Side-chain swaps in a minibinder against a Pseudoalteromonas DUF4404 family protein

The surface covered by the binder was mostly helical, with adjoining loops, and mixed charged, polar and hydrophobic side chains. It belonged to a DUF4404 family protein from Pseudoalteromonas, which the 80-residue minibinder faced with its first and third helices. All structures and outcomes were computed, and none was confirmed by experiment.

Target sequence: MEFDVAKTLQDISGQVVGELGDAGSAFAGELGKAFAEKQQSLAELSDAYLSGELDETELKQELAREQKVIEAQLFTLEITAKAAIQKAVNGVMDGLVSTLKGAL

Starting binder: SKKEKLDGVLRKITQPDFEQVLAALEFYEKSDNPETRRLARRLKKELKRAAATGSIAALAQALDDIISELIAHRAALENQ

Predicted starting complex, target first:
Amino acid sequence: MEFDVAKTLQDISGQVVGELGDAGSAFAGELGKAFAEKQQSLAELSDAYLSGELDETELKQELAREQKVIEAQLFTLEITAKAAIQKAVNGVMDGLVSTLKGAL
Amino acid sequence: SKKEKLDGVLRKITQPDFEQVLAALEFYEKSDNPETRRLARRLKKELKRAAATGSIAALAQALDDIISELIAHRAALENQ
Repeated sequence: MEFDVAKTLQDISGQVVGELGDAGSAFAGELGKAFAEKQQSLAELSDAYLSGELDETELKQELAREQKVIEAQLFTLEITAKAAIQKAVNGVMDGLVSTLKGAL
Repeated sequence: SKKEKLDGVLRKITQPDFEQVLAALEFYEKSDNPETRRLARRLKKELKRAAATGSIAALAQALDDIISELIAHRAALENQ
């Protein structure tokens, strides 16, 4: 059975973005676009972790950089929900780490 | 080697990061706030200098520093 990193990323980010949209959050659509633009990079980091090229600490460090890039991108939109954006992005990254550890 | 494996991964993810941060800086260069425009111009020069070195590690470090400065700048504006 092959683990599908791209589908896993879409499922996790789609669930978080969907929950925000259902709650009426104004930034849900832009966050979804940001994750879609990052999908390849997150998939590369995930594959490197699963293959042993990165350990968990290195994976978290690189995911933290990608999180900051997403936040910087969304902050150009003058969205006032900074804490909610940071929480949502961190939730996706934490979910990804947890899922990858379980796949090992 | 571990360093070679890490460098390989960094090359795959840092180019898109460079493009995304550069686009954000170009957006900020058009800000109505002169402090923001000034910061964006300086950071854009720093980013391009790091990219010109050819070192992926130098570029990744510059990206970390630049993003941290943008976040701090946004926080400082909110406190004015």

Each mutant was built on and compared with the template, meaning the best design up to that point.

(1) P16R replaced a helix 1 proline that only grazed target Ser41. The mutant was predicted to bind far more tightly and became the template. Arg16 lay against target Gln40, hydrogen-bonded to Ser41 and formed a salt bridge with Glu44. Both its reach and the removal of a helix-straining proline probably helped.

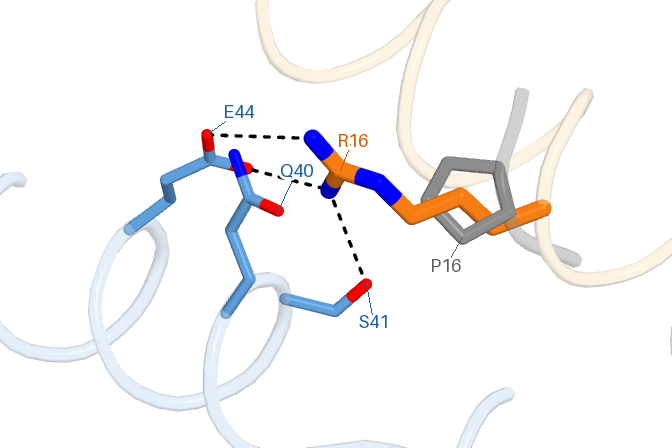
P16R is shown with the old side chain in gray, the new one in orange, and target Gln40, Ser41 and Glu44 in blue. These views use one predicted model apiece and draw its polar contacts as dashes; some don't hold up in repeat predictions, and the text doesn't count them.

(2) D17A+I67F changed Asp17, which paired with target Lys38 and touched Val69 near the like-charged Glu66, and helix 3 Ile67, which rested on target Lys68, Val69 and Ala72. Predicted binding was much weaker. Ala17 lost the salt bridge, while Phe67 kept the same partners. Lost charge, added bulk or both could have been responsible.

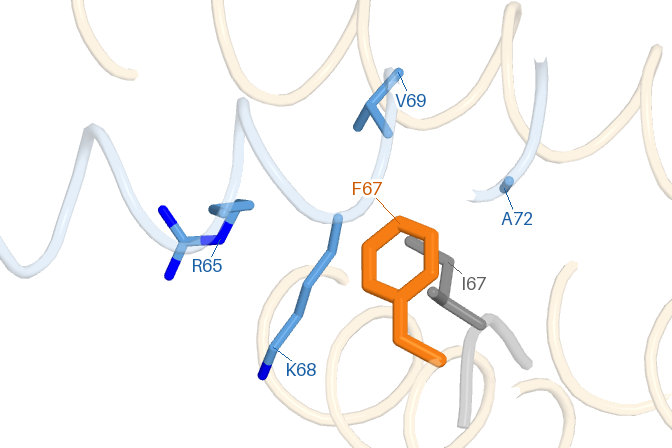
I67F is shown with target Arg65, Lys68, Val69 and Ala72.

(3) I13L altered a helix 1 isoleucine seated against target Ser41 and Leu45. This mutant was predicted to bind more weakly. Leu13 kept those neighbors and reached Glu66, while binder Tyr28 moved its hydrogen bond from the backbone of target Phe75 to that of Ala72. Isoleucine's shape may have fitted better.

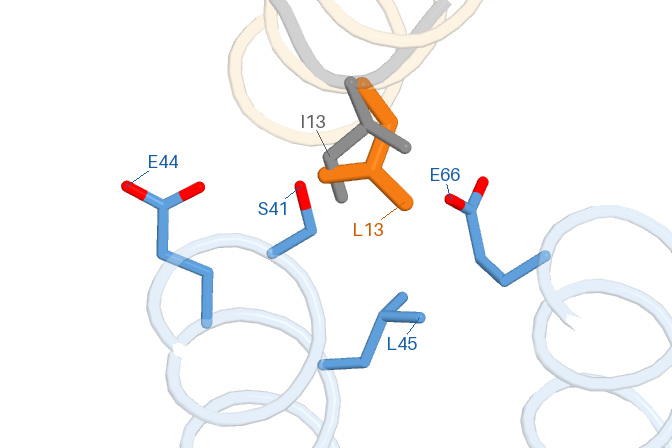
I13L is shown with target Ser41, Glu44, Leu45 and Glu66.

(4) L10N put a polar amide where helix 1 Leu10 had leaned on target Glu62. A large loss of predicted affinity followed. Asn10 scarcely reached Glu62, and binder Gln20 and Val21 lost their packing against target Val69, suggesting that a hydrophobic residue here helped seat the helix.

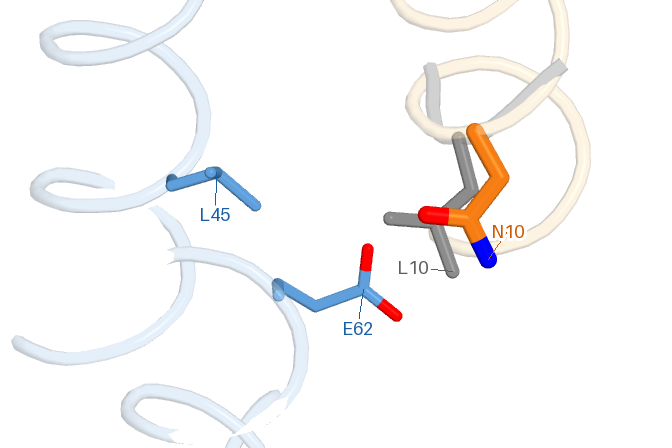
L10N is shown beside target Leu45 and Glu62.

(5) D64I removed a helix 3 aspartate that formed a salt bridge with target Arg65. The design was predicted to bind more weakly. Ile64 only brushed Arg65, and a hydrophobic group probably suited this basic patch less than an acidic one did.

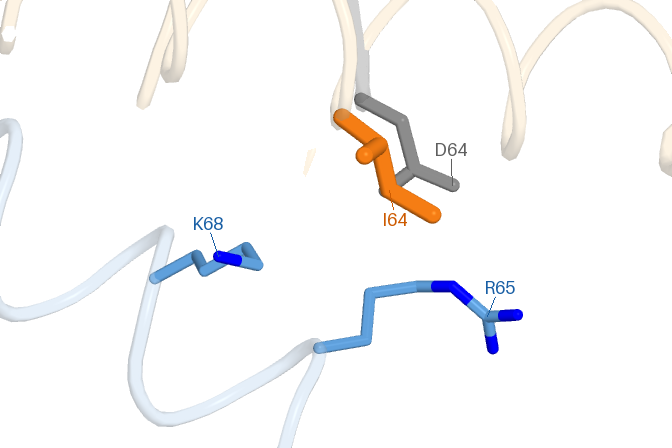
D64I is shown beside target Arg65 and Lys68.

(6) E78Q neutralized binder Glu78, near the end of helix 3, which lay against target Lys82 and hydrogen-bonded to its backbone. Modelled binding weakened. Gln78 made similar contacts with target Ile79 instead, so the negative charge may have helped hold the side chain near the lysine.

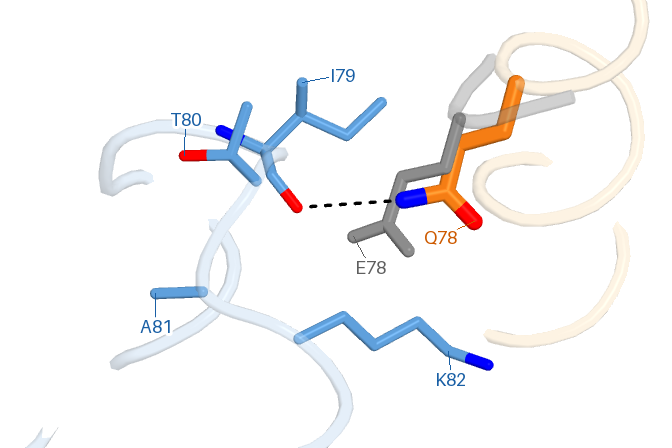
E78Q is shown with target Ile79, Thr80, Ala81 and Lys82.

(7) L10I+D64E exchanged the leucine on target Glu62 and the aspartate paired with target Arg65. The mutant was predicted to bind about as tightly as the template, which was retained. Ile10 still met Glu62, whereas Glu64 had no lasting partner. Preserving hydrophobicity at position 10 and charge at 64 apparently mattered more than that particular salt bridge.

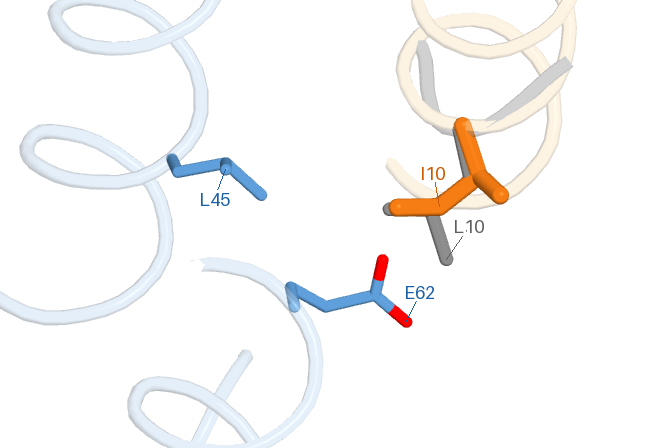
L10I is shown beside target Leu45 and Glu62.

(8) I71W enlarged a helix 3 residue that touched target Phe75. Binding was predicted to be weaker. Trp71 spread across target Glu71, Phe75, Lys82 and Gln86, so lost contact did not explain the result. The ring may have been awkward to accommodate among largely polar neighbors.

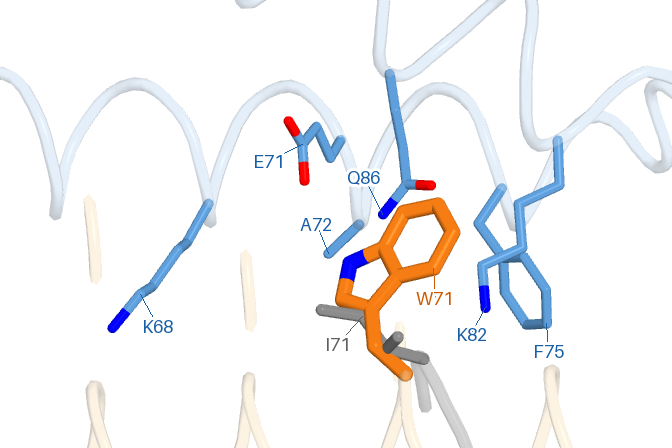
I71W is shown with target residues including Glu71, Phe75, Lys82 and Gln86.

(9) I13L+Y28M changed the isoleucine on target Ser41 and Leu45 along with helix 1 Tyr28, which rested on target Thr76 and hydrogen-bonded to the Phe75 backbone. This mutant was predicted to bind far more weakly. Leu13 kept its partners, and Met28 touched Phe75 and Thr76 without the hydrogen bond. Since I13L alone had cost less, losing the tyrosine probably added to the penalty.

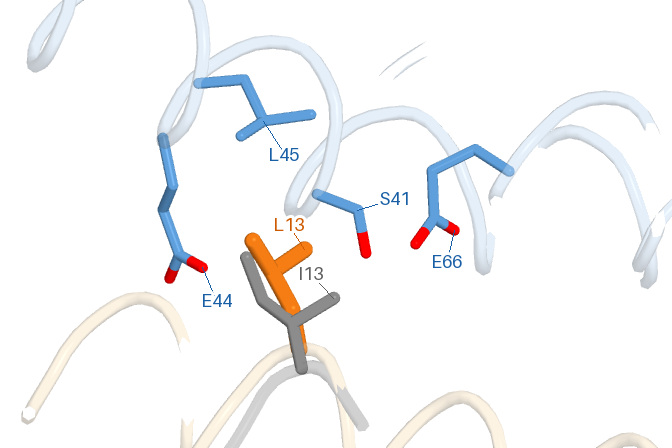
I13L is shown among target Ser41, Glu44, Leu45 and Glu66.

(10) D64F+I71Q replaced the helix 3 partners of target Arg65 and Phe75, respectively. Predicted affinity fell. Phe64 found no stable contact, while Gln71 stayed against Phe75. The loss of charge echoed D64I, although a contribution from the glutamine could not be excluded.

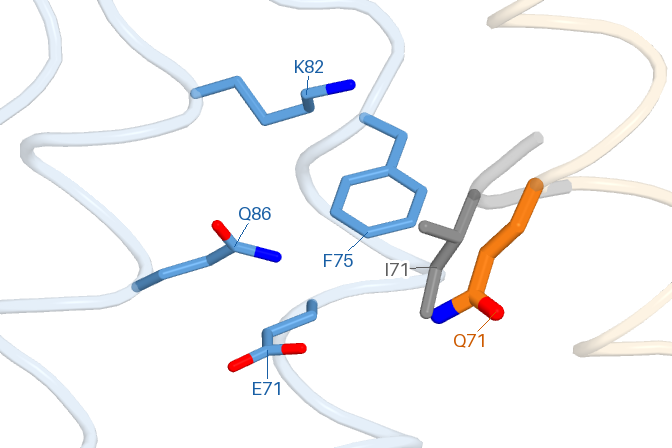
I71Q is shown with target Glu71, Phe75, Lys82 and Gln86.

(11) V9R introduced a positive charge where helix 1 Val9 touched target Glu44. Predicted binding was essentially unchanged, and the swap was not kept. Arg9 formed salt bridges with target Glu44 and Glu53, hydrogen-bonded to the Glu44 backbone and reached Ala48. The cost of ordering and desolvating a flexible side chain may have offset these gains.

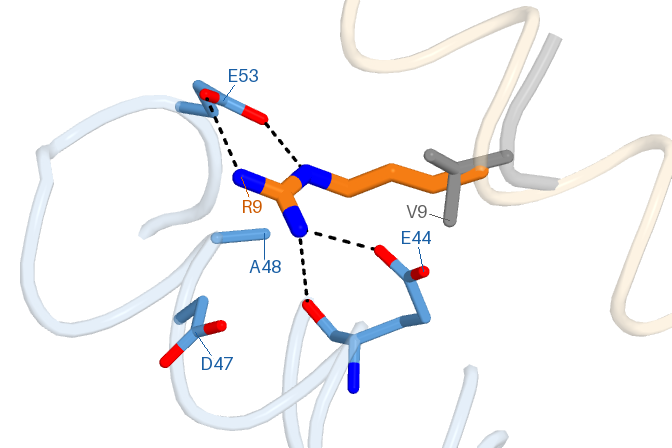
V9R is shown with target Glu44, Asp47, Ala48 and Glu53.

(12) A24I+I67L changed helix 1 Ala24, which skimmed target Ala72, Gln73 and Thr76, and Ile67, which sat on target Lys68, Val69 and Ala72. The mutant was predicted to bind more tightly, and both swaps entered the template. Ile24 settled against Ala72 and Gln73, while Leu67 kept Lys68 and Val69 but left Ala72. Better filling around Ala72 was a plausible cause, though neither swap was tested alone.

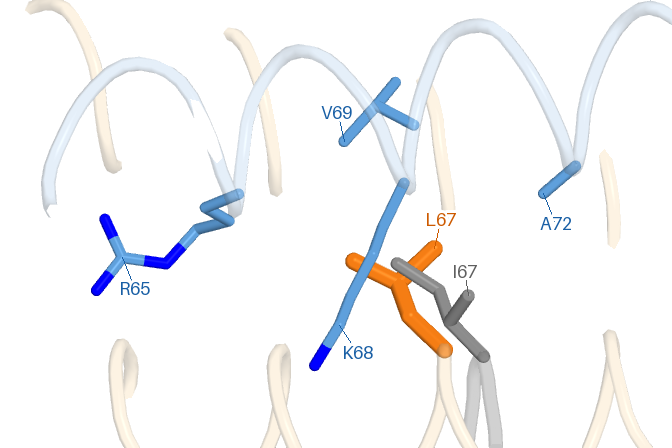
I67L is shown with target Arg65, Lys68, Val69 and Ala72.

(13) K12R exchanged a helix 1 lysine that had no persistent target contact in the template. Computed binding stayed about the same, so lysine remained. Arg12 paired with target Glu44, perhaps adding little because binder Arg16 already engaged that carboxylate.

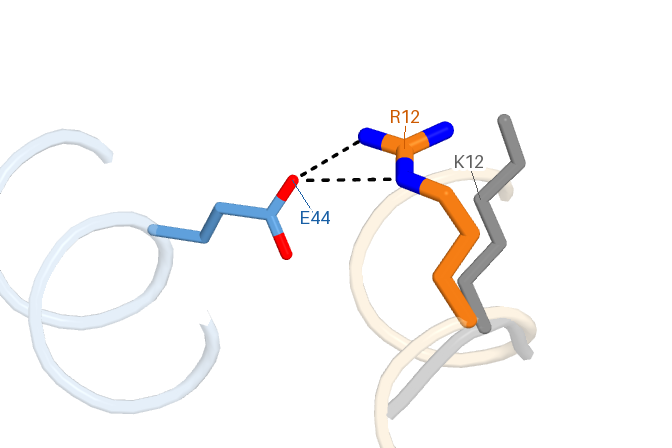
K12R is shown beside target Glu44.

(14) R16S+Q20A shortened Arg16, the partner of target Gln40, Ser41 and Glu44, and nearby Gln20, which hydrogen-bonded to target Glu37 and Lys38 and touched Val69. The result was predicted to bind more weakly. Ser16 made no sustained contact and Ala20 only marginal ones, suggesting that the pair lacked reach, though their effects were not separated.

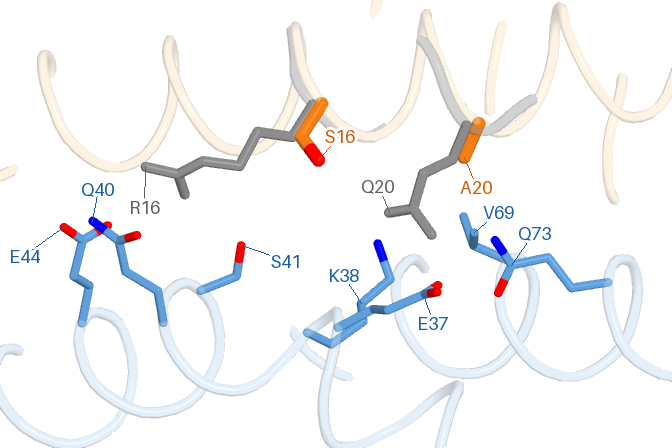
R16S+Q20A is shown with target residues including Glu37, Lys38, Ser41, Glu44 and Val69.

(15) V21S placed a small polar residue where helix 1 Val21 lightly touched target Val69. Tighter binding was predicted, and this mutant became the template. Ser21 was equally peripheral, so local contacts offered no explanation. Farther away, salt bridges appeared between binder Arg74 and target Glu78 and between binder Glu78 and target Lys82, possibly reflecting a small shift in seating.

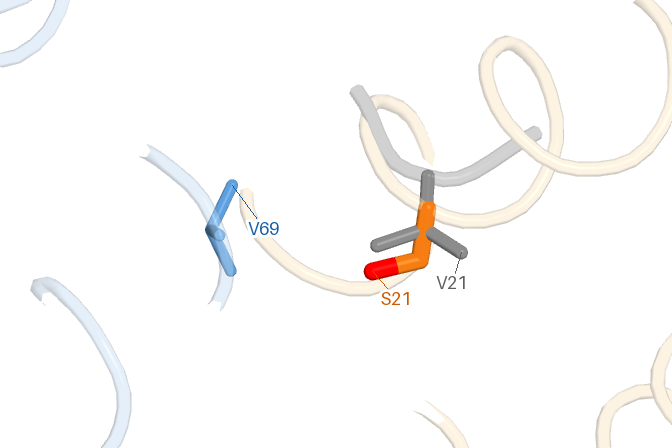
V21S is shown beside target Val69.

(16) R74K altered the helix 3 arginine that lay against target Phe75 and Lys82 and paired with target Glu78. The mutant was predicted to bind about equally well, and the template stood. Lys74 preserved those contacts, suggesting that either long, basic side chain could serve.

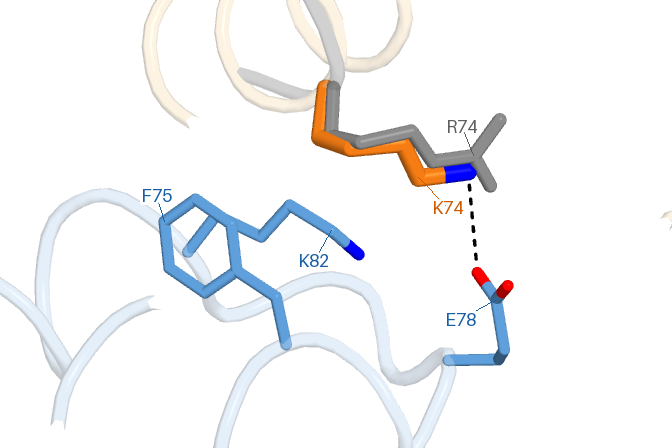
R74K is shown with target Phe75, Glu78 and Lys82.

The best design overall carried P16R+V21S+A24I+I67L. It was predicted to bind far more tightly than the starting binder, with a confidently modelled interface.

Final binder: SKKEKLDGVLRKITQRDFEQSLAILEFYEKSDNPETRRLARRLKKELKRAAATGSIAALAQALDDILSELIAHRAALENQ

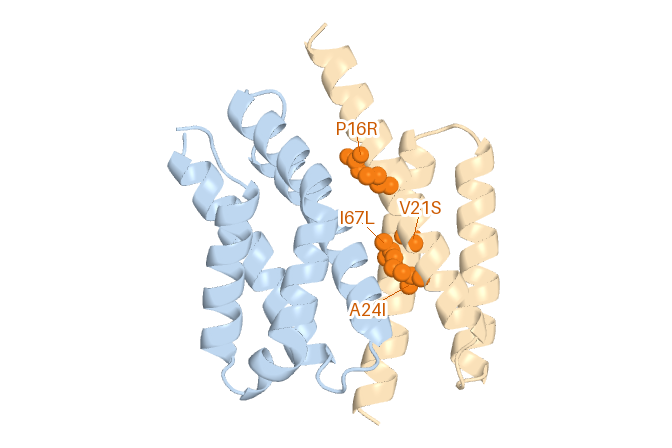
The final complex is shown with the target in pale blue, the binder in pale orange and the side chains that differ from the start as orange spheres.

On binder helix 1, the predictions favored arginine at 16 facing target Ser41 and Glu44, leucine or isoleucine at 10, isoleucine at 13, serine at the peripheral position 21, and tyrosine at 28 to bond with the target backbone. Support for binder Asp17 and Gln20 near target Lys38, and for aliphatic Ile24 and Leu67 over the target helix bearing Val69 and Ala72, came only from paired swaps. On helix 3, they favored an acid at 64 near target Arg65 and Lys68, isoleucine at 71, and a basic residue at 74 with glutamate at 78, complementing target Glu78 and Lys82.

The predictions argued against proline at binder position 16, asparagine at 10, hydrophobic residues at 64, tryptophan at 71 and neutral glutamine at 78. Once binder Arg16 was present, further salt bridges to target Glu44 from positions 9 or 12 brought no predicted gain.